Interviewer: The target is exocyst complex component 7 from Macrostomum lignano, possibly just one domain of it.

Target sequence: MEKNKPLSQQRMASEMPGKLSEKDKALIKEKFKSFNEEFQAVHKTQVNYSVPDPELRKDLIRENKAFLLDRYAMFRDKYANVPFTSKKDKYIKFTKDDVERMLDEFFRGV

Starting minibinder: LSYRLYQLRQLPGLRPPEDYSEEQKEELARIYRERRELARELDRRFPFDPNNPNPPKFPPPEQRELLERIDRIDREADR

In silico complex, binder last:
């Protein structure tokens, strides 16, 4: 009743990224800062937009999710265990679910 | 409506990192910082107006230049 452990070998390779330079850390920080600020700004404007046609609204939300969610999740997950900062909460502000929820709020027309 | 999709497609950090040279990493960090500063200035000068739902179709030339520099670096890294 024994399970092999190929998973732990794979995890060790992915969890031990070598050679993280100061320029790597700076680039990762700038990418997160820019995503956070720009996505929040887009969300703020799109919540206030009215798209009265329910089929168009649904299609736009679906298209936005199809583009963004997996790309963001891959980017976030790649850096989740990388030691680019001592203050990860400052930079990794959103989960995939957070981004999905914010996209669903688009086009409410308040 | 097309500008909204353009805005989402231009969000930084969505491409997985590649093996950039140290020069490319430094340049990208500067470009992303400049992009944020420009975006803040454009939002201040041209605030969103919900009574005018027809935003510009394309970004300003300065913003386009920064995006083109990023694209060039990414293509060079993909080789």
């Amino acid at each position: 009743m024994e399970k092999n452990k190929p998973l732990s070998q794979q995890r060790m390779a992915s969890e031990m990224p070598g050679k993280l330079s100061e320029k790597d850390k700076a680039l990762i920080k700038e990418k997160f800062k820019s995503f956070n600020e720009e996505f929040q700004a887009v969300h703020k404007t799109q919540v206030n937009y009215s798209v009265p046609d329910p089929e168009l609204r649904k299609d736009l939300i679906r298209e936005n999710k199809a583009f963004l969610l997996d790309r963001y999740a891959m980017f976030r997950d790649k850096y989740a265990n990388v030691p680019f900062t001592s203050k990860k909460d400052k930079y990794i502000k959103f989960t995939k679910d957070d981004v999905e929820r914010m996209l669903d709020e688009f086009f409410r027309g308040v | 409506l097309s500008y909204r999709l353009y805005q989402l497609r231009q969000l930084p950090g969505l491409r997985p990192p590649e093996d950039y040279s140290e020069e490319q990493k430094e340049e990208l960090a500067r470009i992303y910082r400049e992009r944020r500063e420009l975006a803040r200035e454009l939002d201040r000068r041209f605030p969103f107006d919900p009574n005018n739902p027809n935003p510009p179709k394309f970004p300003p030339p300065e913003q386009r230049e920064l995006l083109e520099r990023i694209d060039r670096i990414d293509r060079e890294a993909d080789r």

Designer: Every structure and outcome here is a computed prediction, not a laboratory measurement.

Interviewer: Does the binder with E22R and Y32F retain, exceed or fall short of the starting design's binding?

Designer: It is predicted to fall short, with no reliable pose. Arg22 replaces a glutamate near the target's Lys23 and Asp24, so it could trade one repulsion for another. Phe32 removes the hydroxyl from a tyrosine lying against target Leu27 and Lys31. Either could be responsible, and the starting design remains the parent.

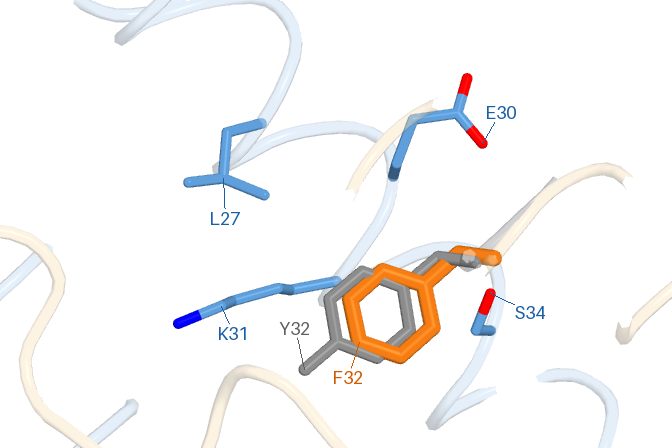
Y32F overlaid on the parent's pose near target Leu27, Glu30, Lys31 and Ser34, with the old side chain gray, the new one orange and target residues blue. Here and below, any dashes link polar atoms that lie close in one sampled model; a bond that most other predictions lack is treated as absent in the text.

Interviewer: How does A29K with D43E compare with the parent in affinity?

Designer: Its predicted affinity is lower. The binder's Ala29 only grazes target Ala26, Leu27 and Glu30, and its Asp43 grazes target Ala41. Longer side chains might crowd the interface, but the variant has no dependable pose to show that.

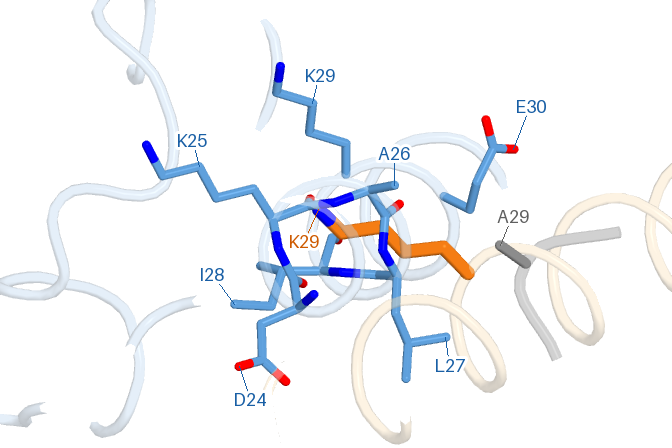
A29K overlaid on the parent's pose near target Ala26, Leu27 and Glu30.

Interviewer: Are R4V and G13E deleterious to binding?

Designer: Yes, deleterious in the prediction, and the placement becomes uncertain. In the binder's opening loop, Arg4 brushes target Gln46, while Gly13 brushes target Lys31 and Phe75. Such faint contacts don't explain the loss.

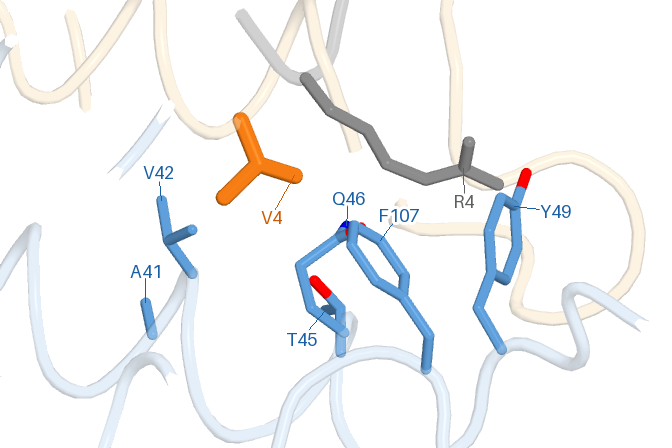
R4V overlaid on the parent's pose near target Gln46 and Tyr49.

Interviewer: What's R40H likely to do to binding?

Designer: Likely diminish it. Arg40, in the binder's first helix, forms a salt bridge with target Glu37. Histidine is shorter and mostly uncharged, so it probably cannot keep that bridge, and no clear pose emerges.

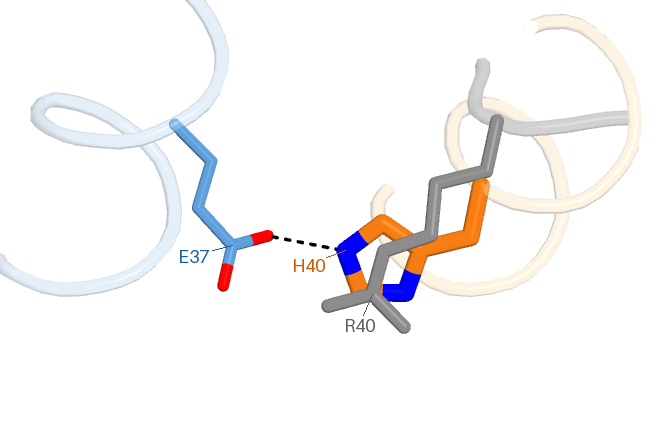
R40H beside target Glu37.

Interviewer: Briefly: Y32H with R36F, and binding?

Designer: Predicted to impair it, leaving the pose unresolved. The binder's Arg36 bridges target Glu30 and Glu37 and hydrogen-bonds to Ser34, which a phenylalanine side chain cannot do. His32 also offers a smaller ring to target Leu27 and Lys31, so the blame may be shared.

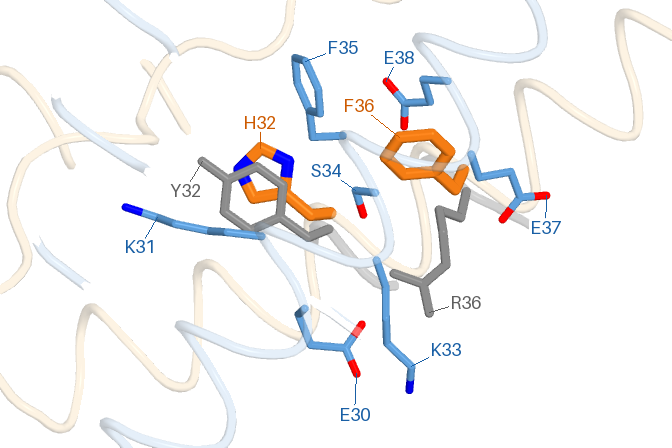
R36F and Y32H overlaid on the parent's pose near target Glu30, Lys31, Ser34 and Glu37.

Interviewer: Should L28R be considered a gain-of-binding variant?

Designer: No, it is predicted to lose binding, and it finds no convincing pose. Leu28 in the binder's helix rests against target Leu27. Arginine presumably spoils that hydrophobic pairing by bringing a charge to it.

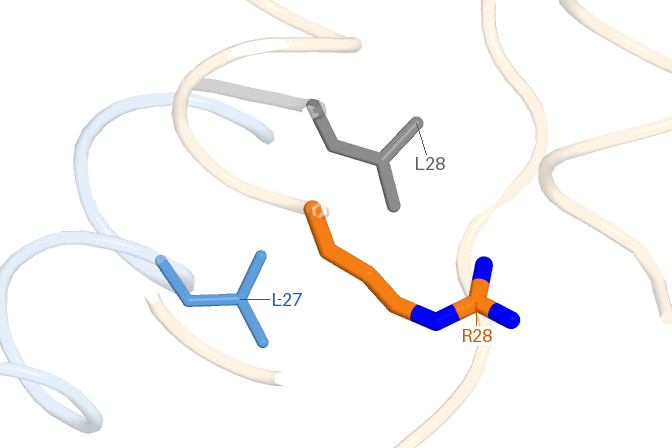
L28R beside target Leu27.

Interviewer: Does Q7Y with P55R retain, exceed or fall short of the parent's binding?

Designer: It roughly retains it in the prediction, so the parent stays. The binder's Gln7 has no steady partner, whereas Tyr7 reaches target Val42, and binder Leu11 picks up target Leu68. But Arg55 mostly gives up the proline's contact with target Tyr49. The gains and the loss may cancel.

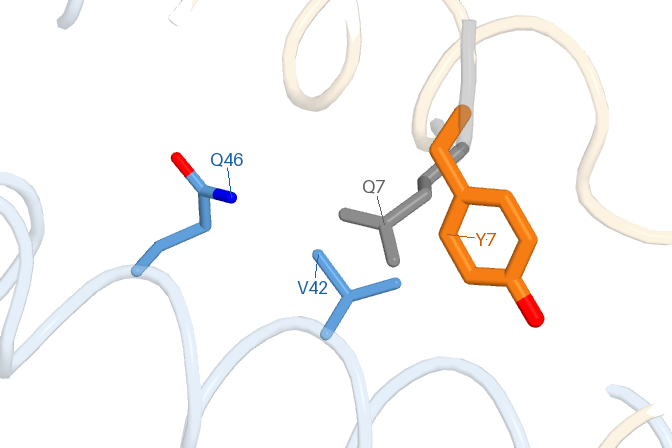
Q7Y near target Val42 and Gln46.

Interviewer: How does R40A with N54L compare in affinity?

Designer: It is predicted to fall far short, with no trustworthy pose. Alanine, like histidine earlier, lacks the charge and reach for target Glu37. The binder's loop residue Asn54 has no regular target contact, but replacing it may still contribute to the larger drop.

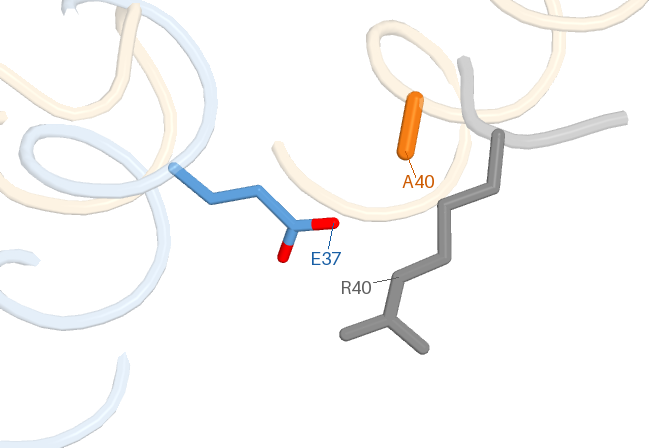
R40A overlaid on the parent's pose near target Glu37.

Interviewer: Is Q10L deleterious?

Designer: Yes, predicted binding is weaker and the pose is uncertain. The binder's Gln10 sits in the opening loop without a stable target partner, so the contacts give no explanation.

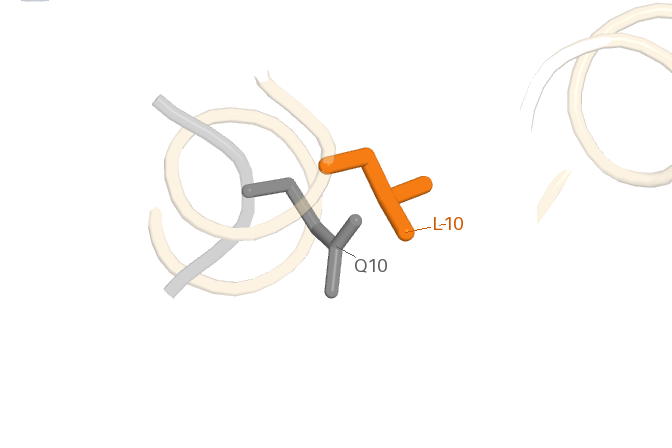
Q10L overlaid on the parent's pose, with no target residue close enough to draw.

Interviewer: What's R9V likely to do?

Designer: Likely weaken binding. The binder's Arg9 pairs its charge with target Glu63 and lies against Phe67. Short, neutral valine cannot form the salt bridge and may not reach the ring, which could be why no firm pose appears.

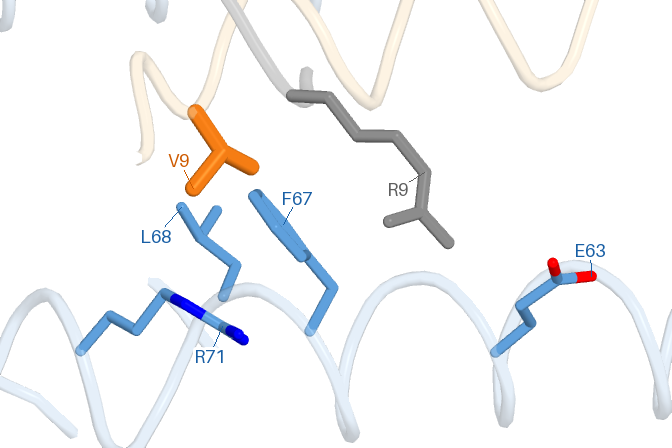
R9V overlaid on the parent's pose near target Glu63 and Phe67.

Interviewer: Briefly: R4F with R15D?

Designer: Expected to impair binding, without a credible pose. The binder's Arg4 and Arg15 only skim target Gln46 and Lys31, respectively, so the contacts say little. Both rounds replacing Arg4 fare worse, but neither isolates it.

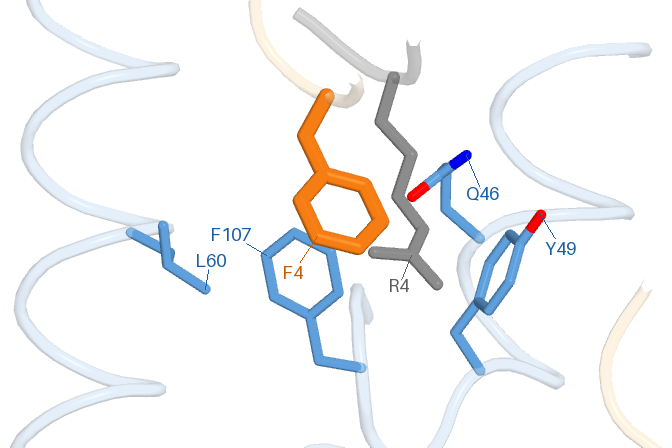
R4F near target Gln46, Tyr49, Leu60 and Phe107.

Interviewer: Should L1V with D43E be considered a gain-of-binding variant?

Designer: Yes, it gains predicted binding and becomes the parent. Val1, at the binder's tip, lets go of the leucine's contact with target Leu60. In the helix, Glu43 forms a salt bridge with target Lys44, which the shorter aspartate lacks. The extra reach plausibly helps, though D43E is never tested alone and fares worse alongside A29K.

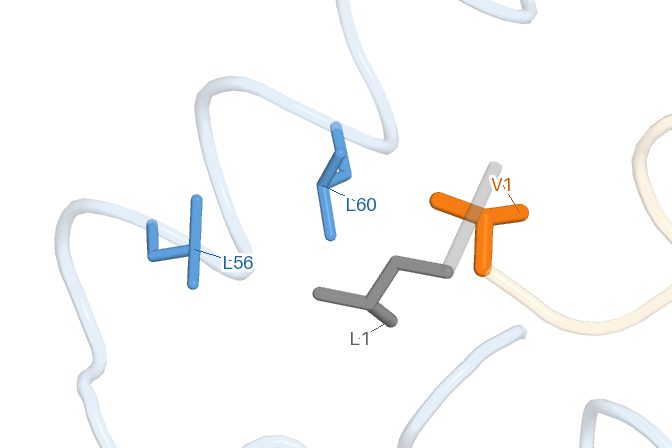
L1V near target Leu56 and Leu60.

Interviewer: Does P17I retain, exceed or fall short of this parent's binding?

Designer: It is predicted to exceed it, and is carried forward. In this parent, the loop's Pro17 touches target Lys78. Ile17 instead nestles among target Asp24, Leu27, Ile28 and Lys31, and its backbone hydrogen-bonds to Tyr79. Isoleucine offers a branched hydrophobic side chain and the backbone NH that proline lacks, and both may help. Binder Leu8 and Leu14 also gain target Phe67 and Phe35, respectively, while some contacts elsewhere lapse.

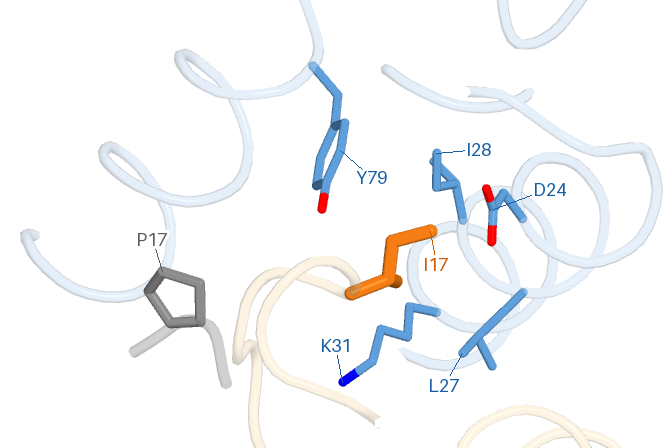
P17I among target Asp24, Leu27, Ile28, Lys31 and Tyr79, with the old binder overlaid on the new pose.

Interviewer: How does L8N with K25W compare with the parent?

Designer: Its predicted affinity is far lower, and the pose is unresolved. The binder's Leu8 sits among target Phe39, Asn64, Phe67 and Leu68, a largely hydrophobic patch ill suited to asparagine. Tryptophan, meanwhile, cannot keep the salt bridge from binder Lys25 to target Asp24. Either loss could be costly.

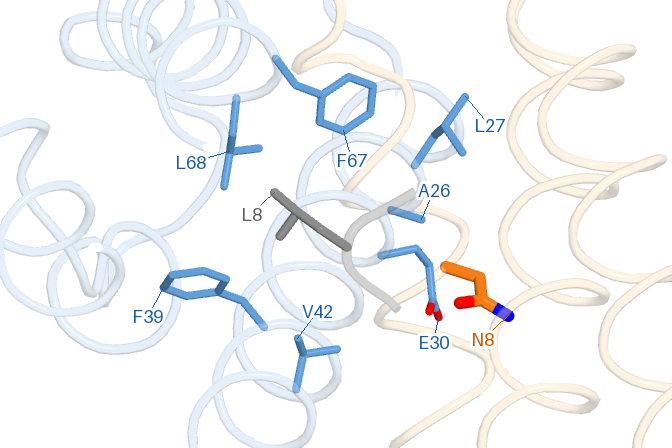
L8N overlaid on the parent's pose near target Phe39, Phe67 and Leu68.

Interviewer: Are Y6R and G13Q deleterious?

Designer: No, together they are predicted to be advantageous, and this becomes the parent. The binder's Tyr6 has no consistent contact, whereas Arg6 lies along target Leu60 and bridges to Glu63, suiting both a greasy surface and an acid. Gln13 trades the glycine's backbone hydrogen bond to target Lys31 for contact with Arg71. Binder Arg4 also gains a backbone hydrogen bond to target Gln46. The credit can't be divided between the mutations.

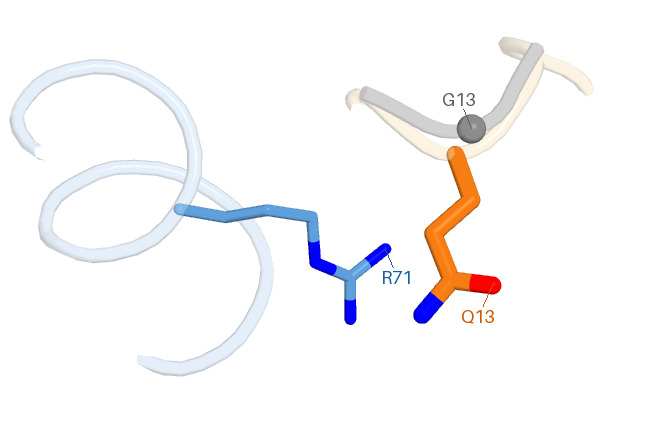
G13Q beside target Arg71.

Interviewer: What are P12L and L14I likely to do?

Designer: Likely diminish binding greatly, and the pose shifts. The binder's Leu14 fits against target Phe35, Tyr72 and Phe75, but Ile14 keeps only Phe75. Leu12, replacing a proline that just brushes target Glu38, moves onto those same rings and Arg71. Losing proline's stiffness or changing the branching at position 14 may rearrange the loop, so new hydrophobic contacts need not mean improvement.

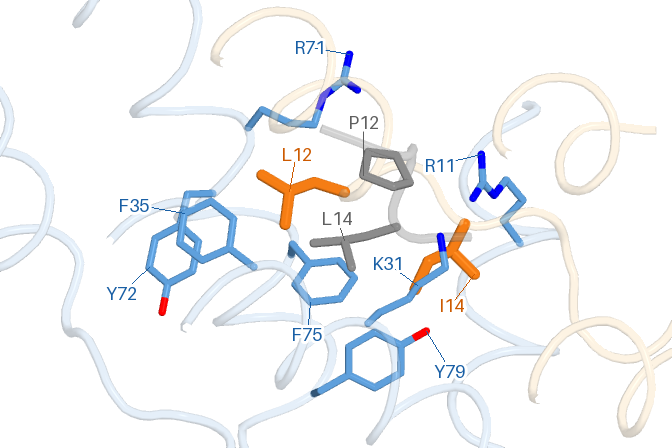
L14I and P12L near target Phe35, Arg71, Tyr72 and Phe75, with the old binder overlaid on the new pose.

Interviewer: Briefly: Q13N with E26K?

Designer: Predicted to impair binding severely, again with a shifted pose. The binder's shorter Asn13 leaves target Arg71 and only grazes Tyr49. Its Glu26 pairs with target Lys23, whereas Lys26 has no steady contact. Charge repulsion is a plausible cause, but it isn't isolated.

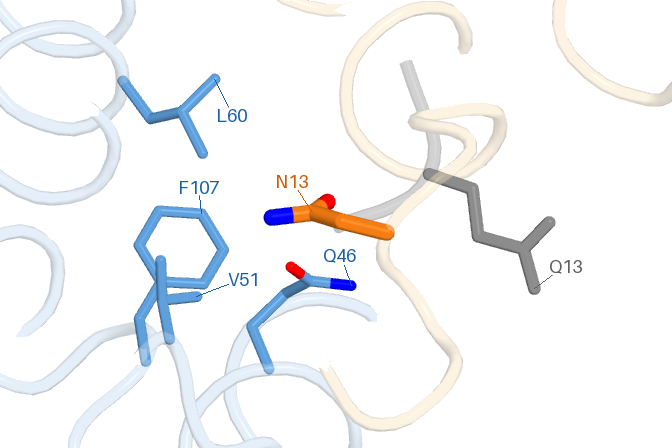
Q13N near target Gln46, Val51, Leu60 and Phe107, with the old binder overlaid on the new pose.

Interviewer: Should K25R with F48L be considered a gain-of-binding variant?

Designer: No, it loses predicted binding. Arg25 keeps the lysine's contacts with target Asp24 and Leu27. In the loop after the helix, Leu48 touches target Lys44 instead of Thr45 and Asn48, where the phenylalanine rests. That suggests the ring matters, although contacts near Arg25 lapse too, including binder Tyr20 against target Leu27.

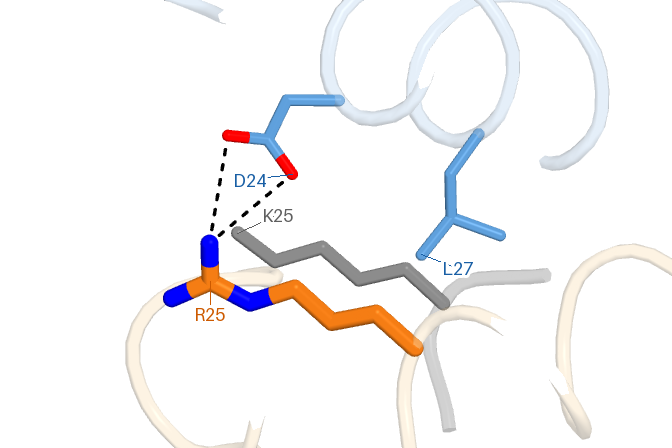
K25R beside target Asp24 and Leu27.

Interviewer: Does E26R with Y32E retain, exceed or fall short of the parent's binding?

Designer: It falls short in the prediction. Arg26 turns a salt bridge with target Lys23 into a meeting of like charges. Glu32 still hydrogen-bonds to target Ser34, but loses the tyrosine's contacts with Leu27 and Lys31 and sits near the acidic Glu38. Both mutations appear to introduce repulsion.

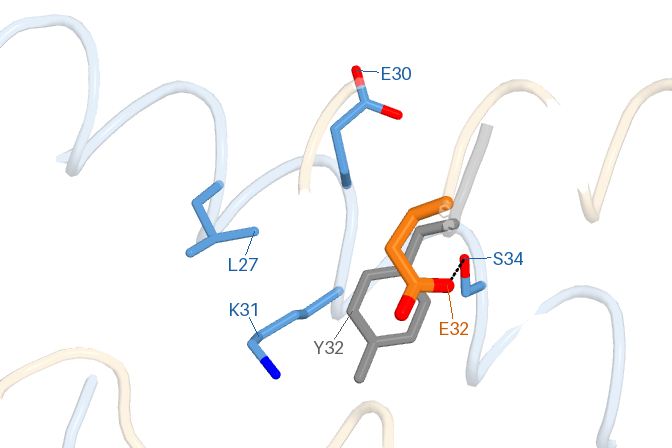
Y32E near target Leu27, Glu30, Lys31 and Ser34.

Interviewer: Which design is best overall?

Designer: The one carrying L1V, Y6R, G13Q, P17I and D43E. Its predicted binding is far better than the start's, and its modelled interface is confident.

Its sequence: VSYRLRQLRQLPQLRPIEDYSEEQKEELARIYRERRELARELERRFPFDPNNPNPPKFPPPEQRELLERIDRIDREADR

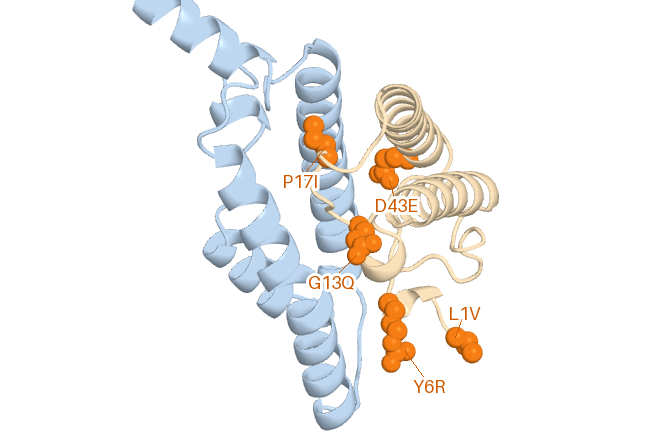
The final complex, with the target pale blue, the binder pale orange and side chains that differ from the start as orange spheres.

Interviewer: What does this target want from a binder?

Designer: The predictions favor hydrophobic anchors in the binder's opening loop: Leu8 against target Phe39, Phe67 and Leu68, Leu11 and Leu14 against the aromatic patch around target Phe35, and Ile17 by target Leu27 and Ile28. Of these, only Ile17 is supported by a lone mutation. Beside them, binder Arg6 and Arg9 meet target Glu63, and binder Gln13 reaches target Arg71.

Along the helix, they favor matched charges with enough reach: binder Lys25 for target Asp24, Glu26 for target Lys23, Arg36 and Arg40 for the acidic stretch at target Glu30 and Glu37, and Glu43 for target Lys44. Binder Leu28 and Tyr32 cover target Leu27, and farther along, binder Phe48 rests on target Thr45 and Asn48.

They disfavor shortening Arg9 or Arg40 and charging Leu28. Less certainly, since the mutations come in pairs, they disfavor a polar residue at binder position 8, a positive charge at 26, replacing Tyr32, and disturbing Pro12 and Leu14. Even a binder residue with no steady contact, such as Gln10, is not necessarily free to change.